Interviewer: A binder has to displace water from whatever it covers, which is favorable for oily side chains and costly for charged ones. The helices of our target, an HPt domain-containing protein from Rhodobacterales, present both kinds close together.

The target sequence is: MSDPTIQITARNSALVDTTAVMGLERSLGTVRCREYVEETIFQITEKLAKLEGALGREDLKSAHDYTVSLIGLSARIGLIRMGMVASDLIEVLGQEDLTAAHAVGSRLIRLGEESLFSLVRLGGDGV

The starting binder, a nanobody numbered sequentially along its chain, is: EVQLVESGGGLVQPGRSLTLSCAASGFLDDRTFVGWYRQAPGKQRELVAAIVNLLKLYADSVKGRFTISRDNAKNSIYLQMNSLRPEDTALYYCAKPRGGHGFLPSSSSSPYWGQGTQVTVSS

Predicted complex (target, then binder):
């Protein structure tokens, strides 16, 4: 477990729970784990972009569905804080408070970008 | 396998701008991760910016100053670097994973790193 691919700094550990990815690696092996995480990250990028669009056109039903997906996707790879903010957005969308939905939605999108960056930065240590 | 070649580096004064180019030898699917990395003397290589699908990701140290973009017609990825600082001095590389859409490049899944393009920010 000394491969720096998954190493997380103290700041990044607030965004990413590395034990989830390490557990996946033990169960799937390195190659399959990397493929699973990469597909999950791609799906997260798709859903974040779709969520931003849905909020922009005030389509709260679609925003809700994309956010539900983001909760599941973030859990798969240990994006704990992203999952928590996504849960907050679900509550706000249920209240149909458009101002709060935009505020929490923007926070979720920025947090998602930061979380994904921390995972990608660690992968960049390969040769 | 698609190869990536960096260009556009140079010697510039602090506060100036520079655009790096990453030319691909073939088609880059928008599902394919492409990252700009840099390595300063004596430091580890670090991710600076990345693009995958519609999402653009940046290191905190370059947010607001650097912009990554894709031009599918030219099979190229660009890094626009504004407000350059001496700490941006490094050898810059672009890279994508080999064989996959790969968000996590590694020695087994990423192409060989190219020669890189040197950026030197000095007065």
């Amino acid at each position: 477990m000394s491969d720096p691919t998954i190493q997380i700094t103290a700041r990044n550990s607030a965004l990413v729970d590395t034990t989830a990815v390490m557990g996946l690696e033990r169960s799937l092996g390195t190659v399959r784990c990397r493929e699973y995480v990469e597909e999950t990250i791609f799906q997260i990028t798709e859903k974040l972009a779709k969520l931003e669009g849905a909020l922009g056109r005030e389509d709260l039903k679609s925003a809700h569905d994309y956010t539900v997906s983001l909760i599941g996707l973030s859990a798969r790879i240990g994006l704990i804080r992203m999952g928590m903010v996504a849960s907050d957005l679900i509550e706000v969308l249920g209240q149909e408070d458009l101002t709060a939905a935009h505020a929490v939605g923007s926070r979720l999108i920025r947090l998602g970008e930061e979380s994904l960056f921390s995972l990608v930065r660690l992968g960049g240590d390969g040769v | 396998e698609v190869q990536l070649v960096e260009s556009g580096g140079g010697l510039v004064q602090p506060g100036r701008s520079l655009t790096l180019s990453c030319a691909a030898s073939g088609f880059l699917d928008d599902r394919t991760f492409v990252g700009w990395y840099r390595q300063a003397p004596g430091k580890q290589r670090e991710l600076v910016a990345a693009i995958v699908n519609l999402l653009k990701l940046y290191a905190d140290s370059v947010k607001g100053r650097f912009t990554i973009s894709r031009d599918n017609a030219k099979n190229s990825i660009y890094l626009q670097m504004n407000s350059l600082r001496p700490e941006d001095t490094a050898l810059y590389y672009c890279a994508k994973p080999r064989g996959g859409h790969g968000f996590l490049p590694s020695s087994s899944s990423s192409p060989y790193w190219g020669q890189g393009t040197q950026v030197t920010v000095s007065s």

Designer: All the structures and outcomes we discuss are computed, not measured. The starting nanobody is the current lead, and the model cannot place it reliably on the target, so its contacts are unknown.

Interviewer: The first mutant changes the binder's Leu104 and Ser106, in CDR3. Verdict on L104E+S106Q?

Designer: Detrimental, by prediction. The mutant has no dependable placement either. Trading an oily leucine for an acid may be unhelpful against a glutamate-rich target, but no contacts confirm that.

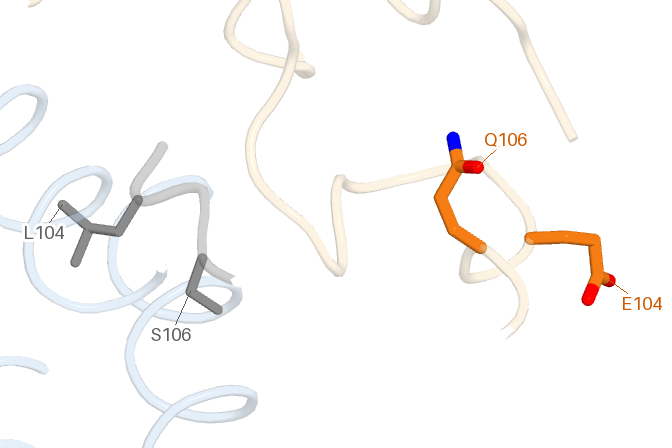
L104E+S106Q, with the old binder overlaid on the new pose, old side chains gray and new ones orange; target residues, blue elsewhere, are too distant to draw. Throughout, dashed lines are the polar contacts of just the one model drawn; the text follows the consensus of the predictions, so the two can differ.

Interviewer: Y58R+L104F changes Tyr58 in CDR2 and makes Leu104 in CDR3 aromatic. What's it likely to do to binding?

Designer: Likely diminish it. The pose stays uncertain, and I can't separate the added charge from the added ring.

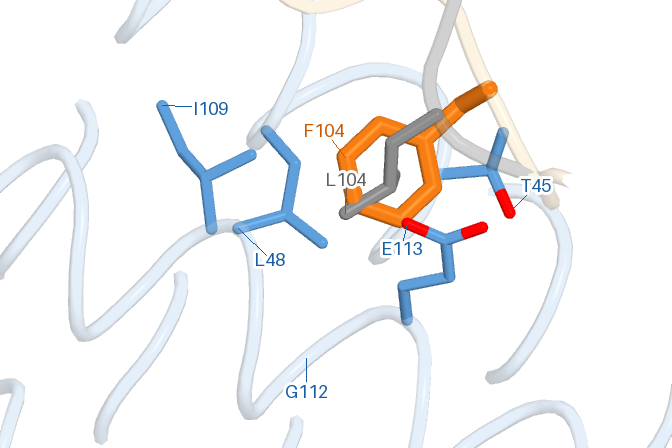
L104F near target Thr45, Leu48, Ile109 and Glu113, with the old binder overlaid on the new pose.

Interviewer: L57F enlarges Leu57 in CDR2, whose partners are unknown. Does it retain, exceed or fall short of the current lead's binding?

Designer: It's predicted to fall short. Phenylalanine is still hydrophobic, so shape may matter, though there is no trustworthy interface to check.

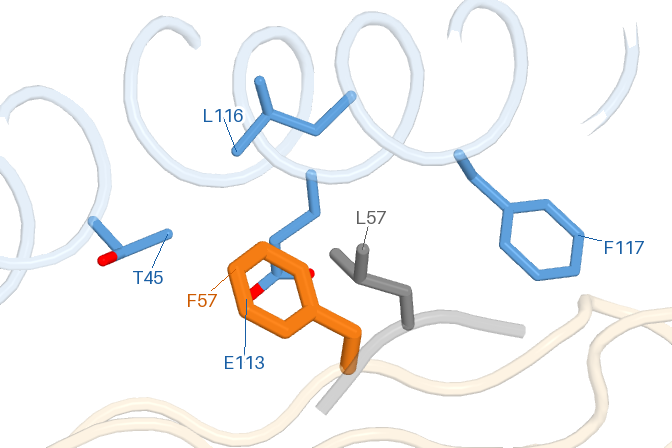
L57F with target Thr45, Glu113, Leu116 and Phe117.

Interviewer: F103T+P105S puts small polar residues in place of Phe103 and Pro105 in CDR3. How does it alter the interaction with the target?

Designer: It leaves the predicted interaction about the same. The binder's Thr103 grazes target Arg34, and its Ser105 grazes target Gly123. Such marginal contacts presumably add little, and the swaps are not kept.

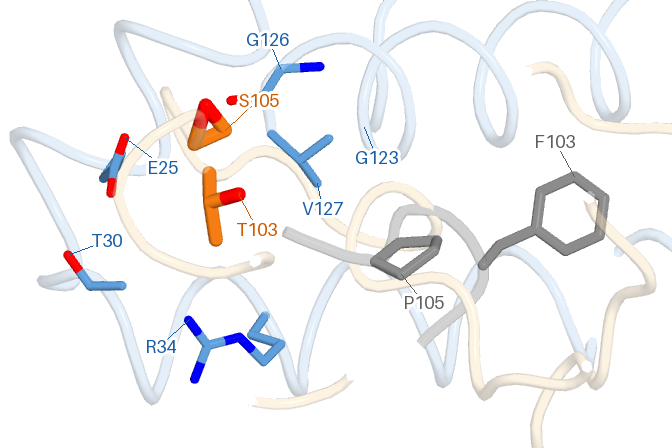
F103T+P105S near target Arg34 and Gly123, with the old binder overlaid on the new pose.

Interviewer: Arg31 in CDR1, also without known contacts, becomes an uncharged aromatic. Verdict on R31Y?

Designer: Detrimental in the model. Tyrosine offers a ring and a hydroxyl, but losing a positive charge could reduce attraction to this acidic protein. Without a settled pose, that explanation is tentative.

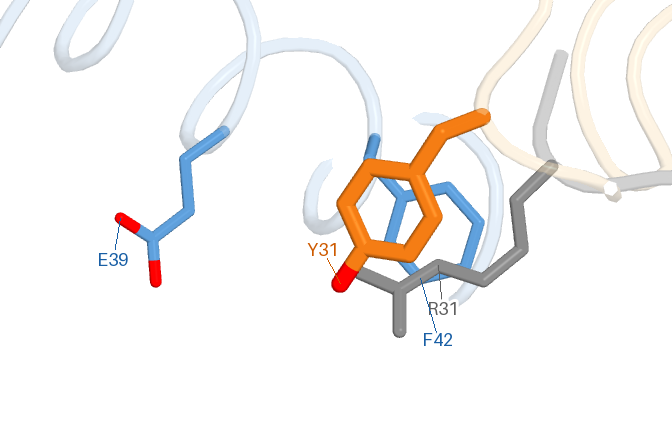
R31Y with target Glu39 and Phe42.

Interviewer: F33K+F103W trades the ring of Phe33 in CDR1 for a charge and enlarges Phe103 in CDR3. What's it likely to do to binding?

Designer: Likely diminish it. No reliable pose emerges to explain why, but adding positive charge just anywhere does not seem to be enough.

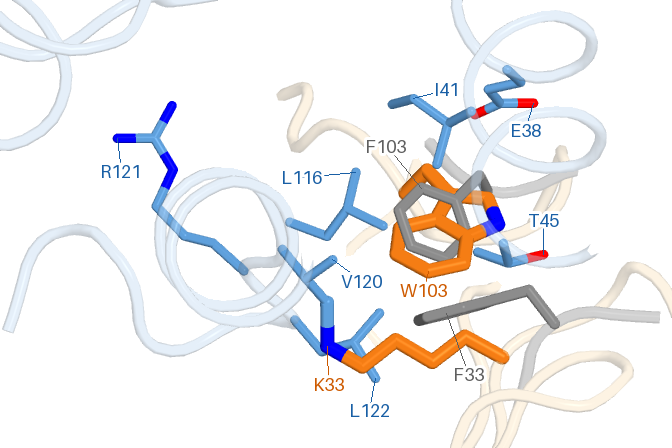
F33K+F103W with target Glu38, Ile41, Thr45, Leu116 and Val120.

Interviewer: L55D puts an acid in place of Leu55 in CDR2. Does it retain, exceed or fall short of the current lead's binding?

Designer: It's expected to fall short. Its position on the target is undetermined, so repulsion from the target's glutamates is only a guess.

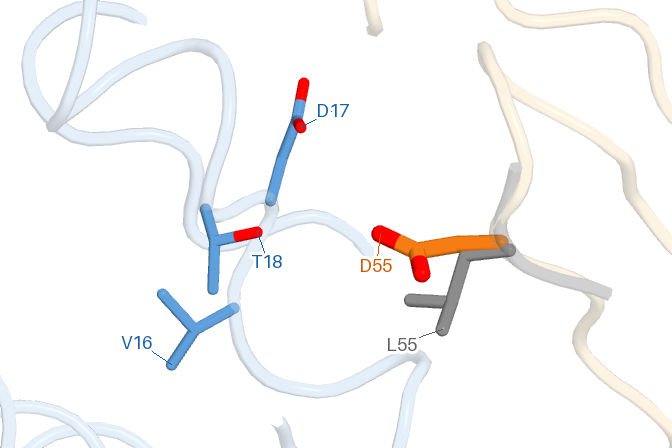
L55D near target Val16, Asp17 and Thr18, with the old binder overlaid on the new pose.

Interviewer: How does L57R+Y58M, at the CDR2 neighbors Leu57 and Tyr58, alter the interaction?

Designer: The computed interaction is diminished. Again there are no dependable contacts to account for it, and the starting nanobody remains the current lead.

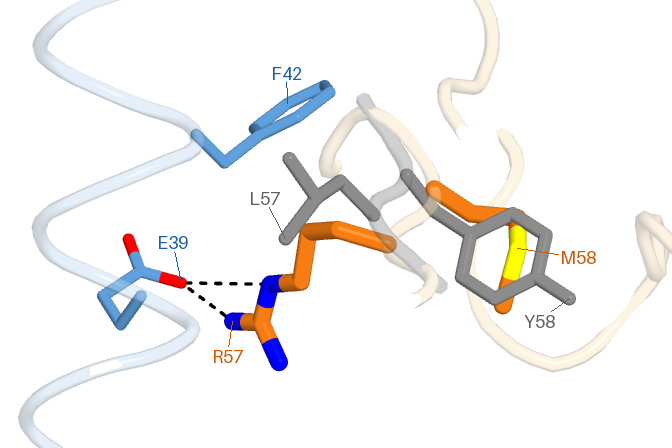
L57R+Y58M near target Glu39 and Phe42, with the old binder overlaid on the new pose.

Interviewer: Arginines replace Leu55 in CDR2 and Gly100 in CDR3, neither with known partners. Verdict on L55R+G100R?

Designer: Strongly beneficial, by prediction, and this becomes the current lead. The binder now has a defined pose, with its Arg55 lying against target Glu113 and forming salt bridges to both Glu52 and Glu113. Arginine's broad, positively charged tip is well suited to spanning carboxylates. The binder's Arg100 makes no consistent contact, so the structure points toward Arg55, but the swaps arrive together and neither can take sole credit.

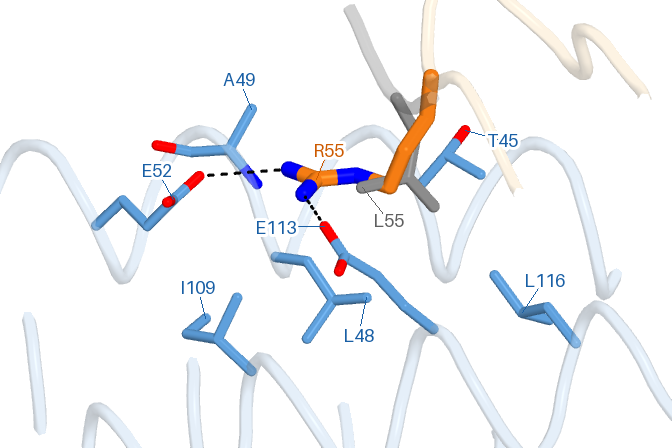
L55R with target Thr45, Glu52, Ile109 and Glu113.

Interviewer: So the binder's Arg55 holds those salt bridges, while its Leu57 rests against target Glu113, Leu116 and Phe117. What's R55K+L57Y likely to do to binding?

Designer: Likely diminish it greatly. The defined pose disappears even though the charge is preserved. Lysine may fail to span the glutamates, tyrosine may fit poorly where leucine sat, or both.

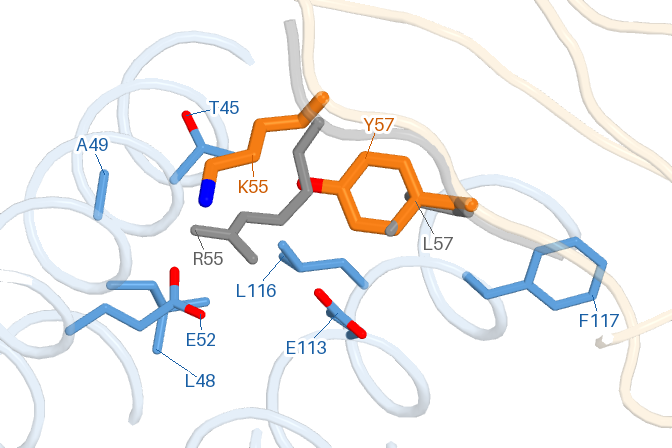
R55K+L57Y overlaid on the earlier pose, with target Glu52, Glu113, Leu116 and Phe117.

Interviewer: Val52 in CDR2 brushes target Ile41, Thr45 and Val120, and Ser106 in CDR3 hydrogen-bonds to the backbone of target Gly124. Does V52I+S106P retain, exceed or fall short of the current lead's binding?

Designer: It falls short in the model. The binder's Ile52 only skims target Thr45, and its Pro106 skims target Arg34 and Gly124. The pose shifts, bringing binder Leu104 against target Arg34 and binder Pro105 against target Gly124. Meanwhile the binder's Phe33, Gly102 and Phe103 lose their respective links to target Phe42, Glu38 and Gly123. Proline cannot donate a hydrogen bond and restricts the backbone, which may distort the loop.

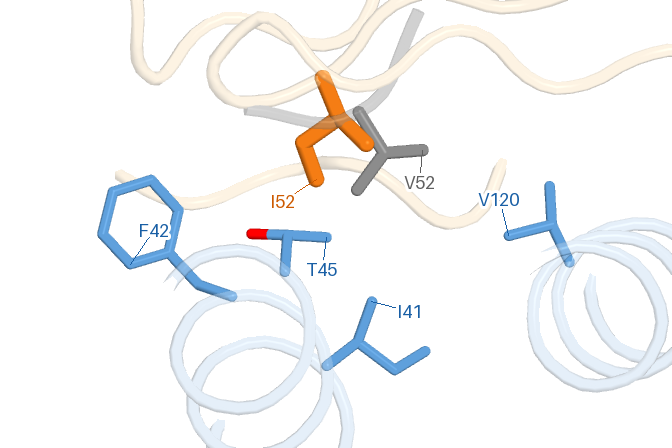
V52I with target Ile41, Phe42, Thr45 and Val120.

Interviewer: The binder's Arg31 forms a salt bridge with target Glu39 and leans on target Phe42, while its Arg55 pairs with target Glu52 and Glu113. How does R31G+R55E alter the interaction?

Designer: The predicted interaction is sharply diminished, and the binder can no longer be placed reliably. One swap deletes a charged side chain and the other points an acid at acids, so both plausibly contribute.

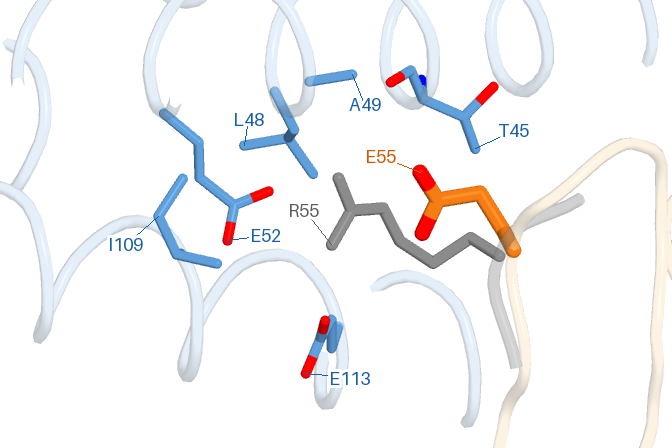
R55E overlaid on the earlier pose, with target Thr45, Glu52 and Glu113.

Interviewer: Asn53 in CDR2 sits against target Phe42 and Thr45, hydrogen-bonding to the latter. The backbone of Gly102 in CDR3 bonds to target Glu38. Verdict on N53F+G102R?

Designer: Severely detrimental, as modelled. The new contacts look attractive: binder Phe53 meets target Ile41, Phe42 and Thr45, and binder Arg102 forms a salt bridge with target Glu38. But both hydrogen bonds go and the pose moves. Although binder Arg55 gains target Thr45, the binder's Phe33 leaves target Phe42 and its Lys63 loses a salt bridge to target Glu114. The extra bulk may pry the surfaces out of register.

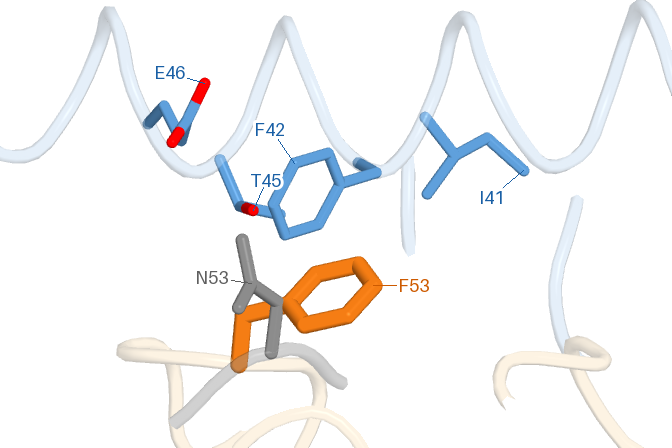
N53F with target Ile41, Phe42, Thr45 and Glu46.

Interviewer: Binder Val52 only just reaches target Ile41, Thr45 and Val120. What's V52I alone likely to do to binding?

Designer: Likely nothing much, so valine stays. Isoleucine settles more closely against those same residues, with no clear predicted benefit. This suggests that the loss with V52I+S106P comes from the proline, alone or in combination.

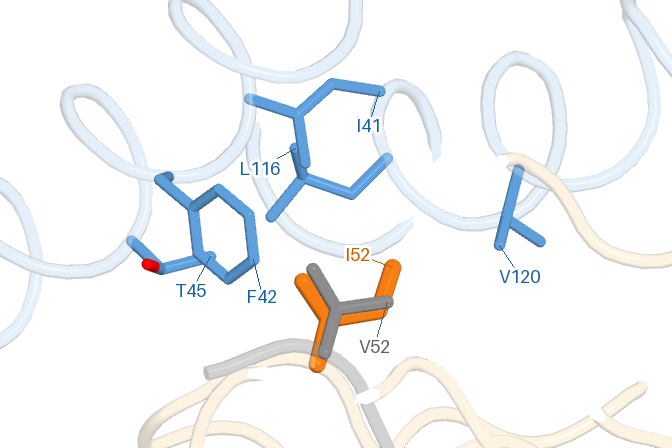
V52I with target Ile41, Thr45, Leu116 and Val120.

Interviewer: Pro111 in CDR3 has no lasting contact with the target. Does P111L retain, exceed or fall short of the current lead's binding?

Designer: It's predicted to exceed it, and becomes the current lead. The leucine makes no lasting contact either, but the pose adjusts. Binder Phe103 moves from target Val37 and Gly123 onto target Phe42, which binder Phe33 vacates. The binder's Leu104 takes up target Val37, and its Arg55 adds target Thr45. The effect looks indirect: removing proline may let CDR3 seat itself differently.

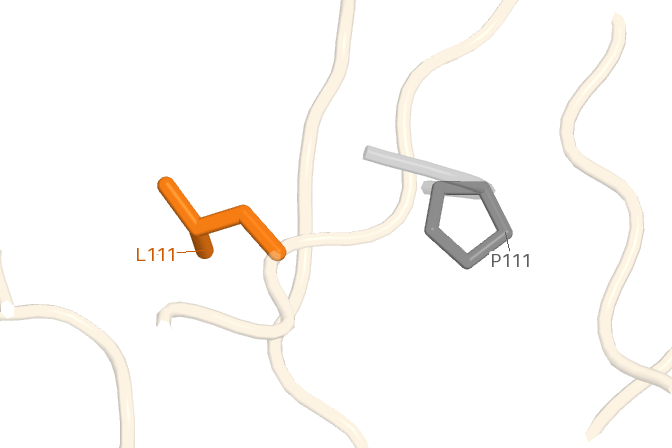
P111L, with the old binder overlaid on the new pose and no target residue near enough to draw.

Interviewer: Binder Phe33 now rests on target Val120. Binder Leu104 nestles among target Arg34, Val37, Glu38 and Val120, with a backbone hydrogen bond to Glu38. How does F33L+L104I alter the interaction?

Designer: The computed interaction is greatly diminished. Binder Leu33 still reaches target Val120, but binder Ile104 keeps only target Arg34 and Val37 and loses the hydrogen bond. Binder Phe103 also comes off target Phe42. Isoleucine branches closer to the backbone than leucine, which may upset this stretch, though F33L could share the blame.

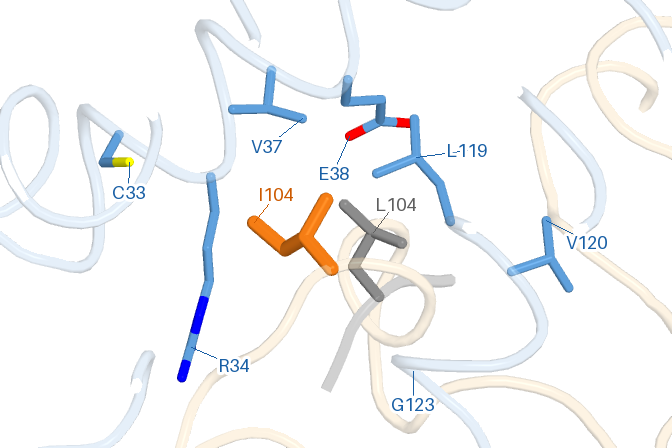
L104I with target Arg34, Val37, Glu38 and Val120.

Interviewer: Binder Phe103 covers target Glu38, Ile41 and Phe42, its backbone bonding to Glu38. Binder Pro105 lies against target Gly123 and Gly124. Verdict on F103A+P105R?

Designer: Highly detrimental, by prediction. The alanine hardly reaches target Glu38, and the arginine only grazes target Glu38 and Gly123. Losing the ring probably leaves the hydrophobic patch poorly covered in this pose, and the arginine forms no salt bridge to compensate. Their separate effects are unknown.

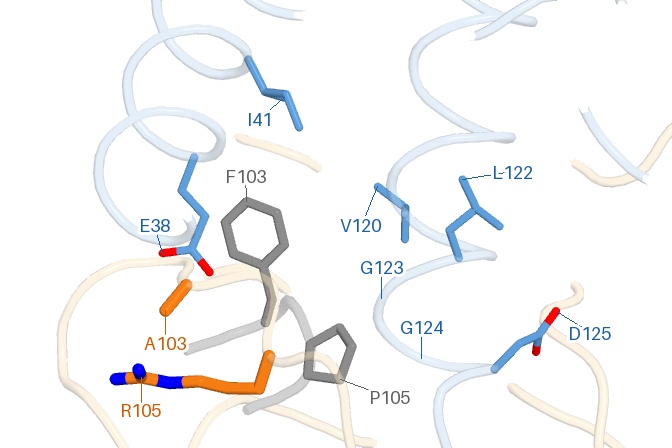
F103A+P105R with target Glu38, Ile41, Gly123 and Gly124.

Interviewer: P105S+S110I replaces that same proline beside target Gly123 and Gly124, plus Ser110 in CDR3, which has no regular partner. What's it likely to do to binding?

Designer: Likely enhance it, making this the current lead. Binder Ser105 sits against target Arg34, which binder Ile110 also touches lightly. A freer backbone may help the loop settle, but neither swap is isolated. P105S gives no net gain alongside F103T in the starting nanobody, so context may matter.

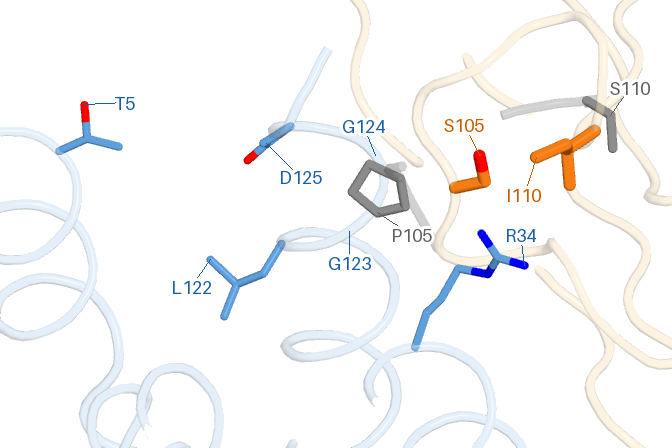
P105S+S110I with target Arg34, Gly123 and Gly124.

Interviewer: Which design is best overall?

Designer: The one carrying L55R+G100R+P105S+S110I+P111L. It is predicted to bind far better than the start, with a confidently modelled interface.

Its sequence is: EVQLVESGGGLVQPGRSLTLSCAASGFLDDRTFVGWYRQAPGKQRELVAAIVNLRKLYADSVKGRFTISRDNAKNSIYLQMNSLRPEDTALYYCAKPRGRHGFLSSSSSILYWGQGTQVTVSS

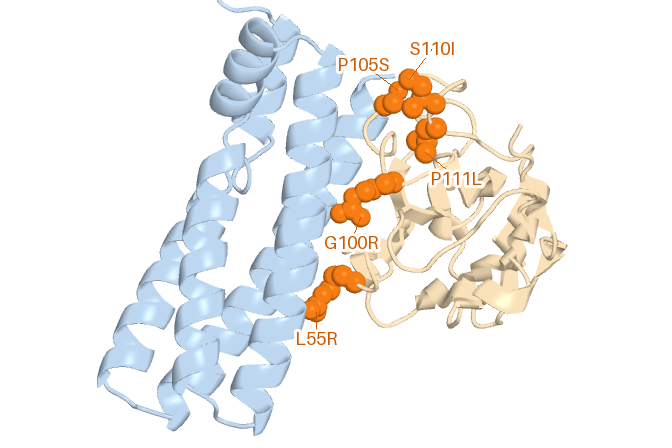
The final complex, with the target pale blue, the binder pale orange and side chains that differ from the start as orange spheres.

Interviewer: What does this target want from a binder?

Designer: The predictions favor positive charges placed to meet the glutamates around a hydrophobic patch. The binder's Arg55 pairs with target Glu52 and Glu113, its framework Lys63 with target Glu114, and, in the final design, its Arg100 with target Glu39.

Over the patch they favor nonpolar side chains: binder Phe103 on target Ile41 and Phe42, binder Leu104 on target Val37 and Val120, and binder Leu57 on target Leu116 and Phe117. The binder's Phe33 and framework Leu47 also cover target Val120, and its position 52 tolerates valine or isoleucine.

They also favor keeping the hydrogen bonds from binder Asn53 to target Thr45, from binder His101 to target Glu39, and from the backbone of binder Gly102 through Leu104 to target Glu38.

Since most swaps come in pairs, the warnings are tentative. In the binder, the predictions argue against an acid or even lysine in place of Arg55, aromatic rings at 57, bulk at 53 and 102, alanine at 103, isoleucine at 104 and proline at 106.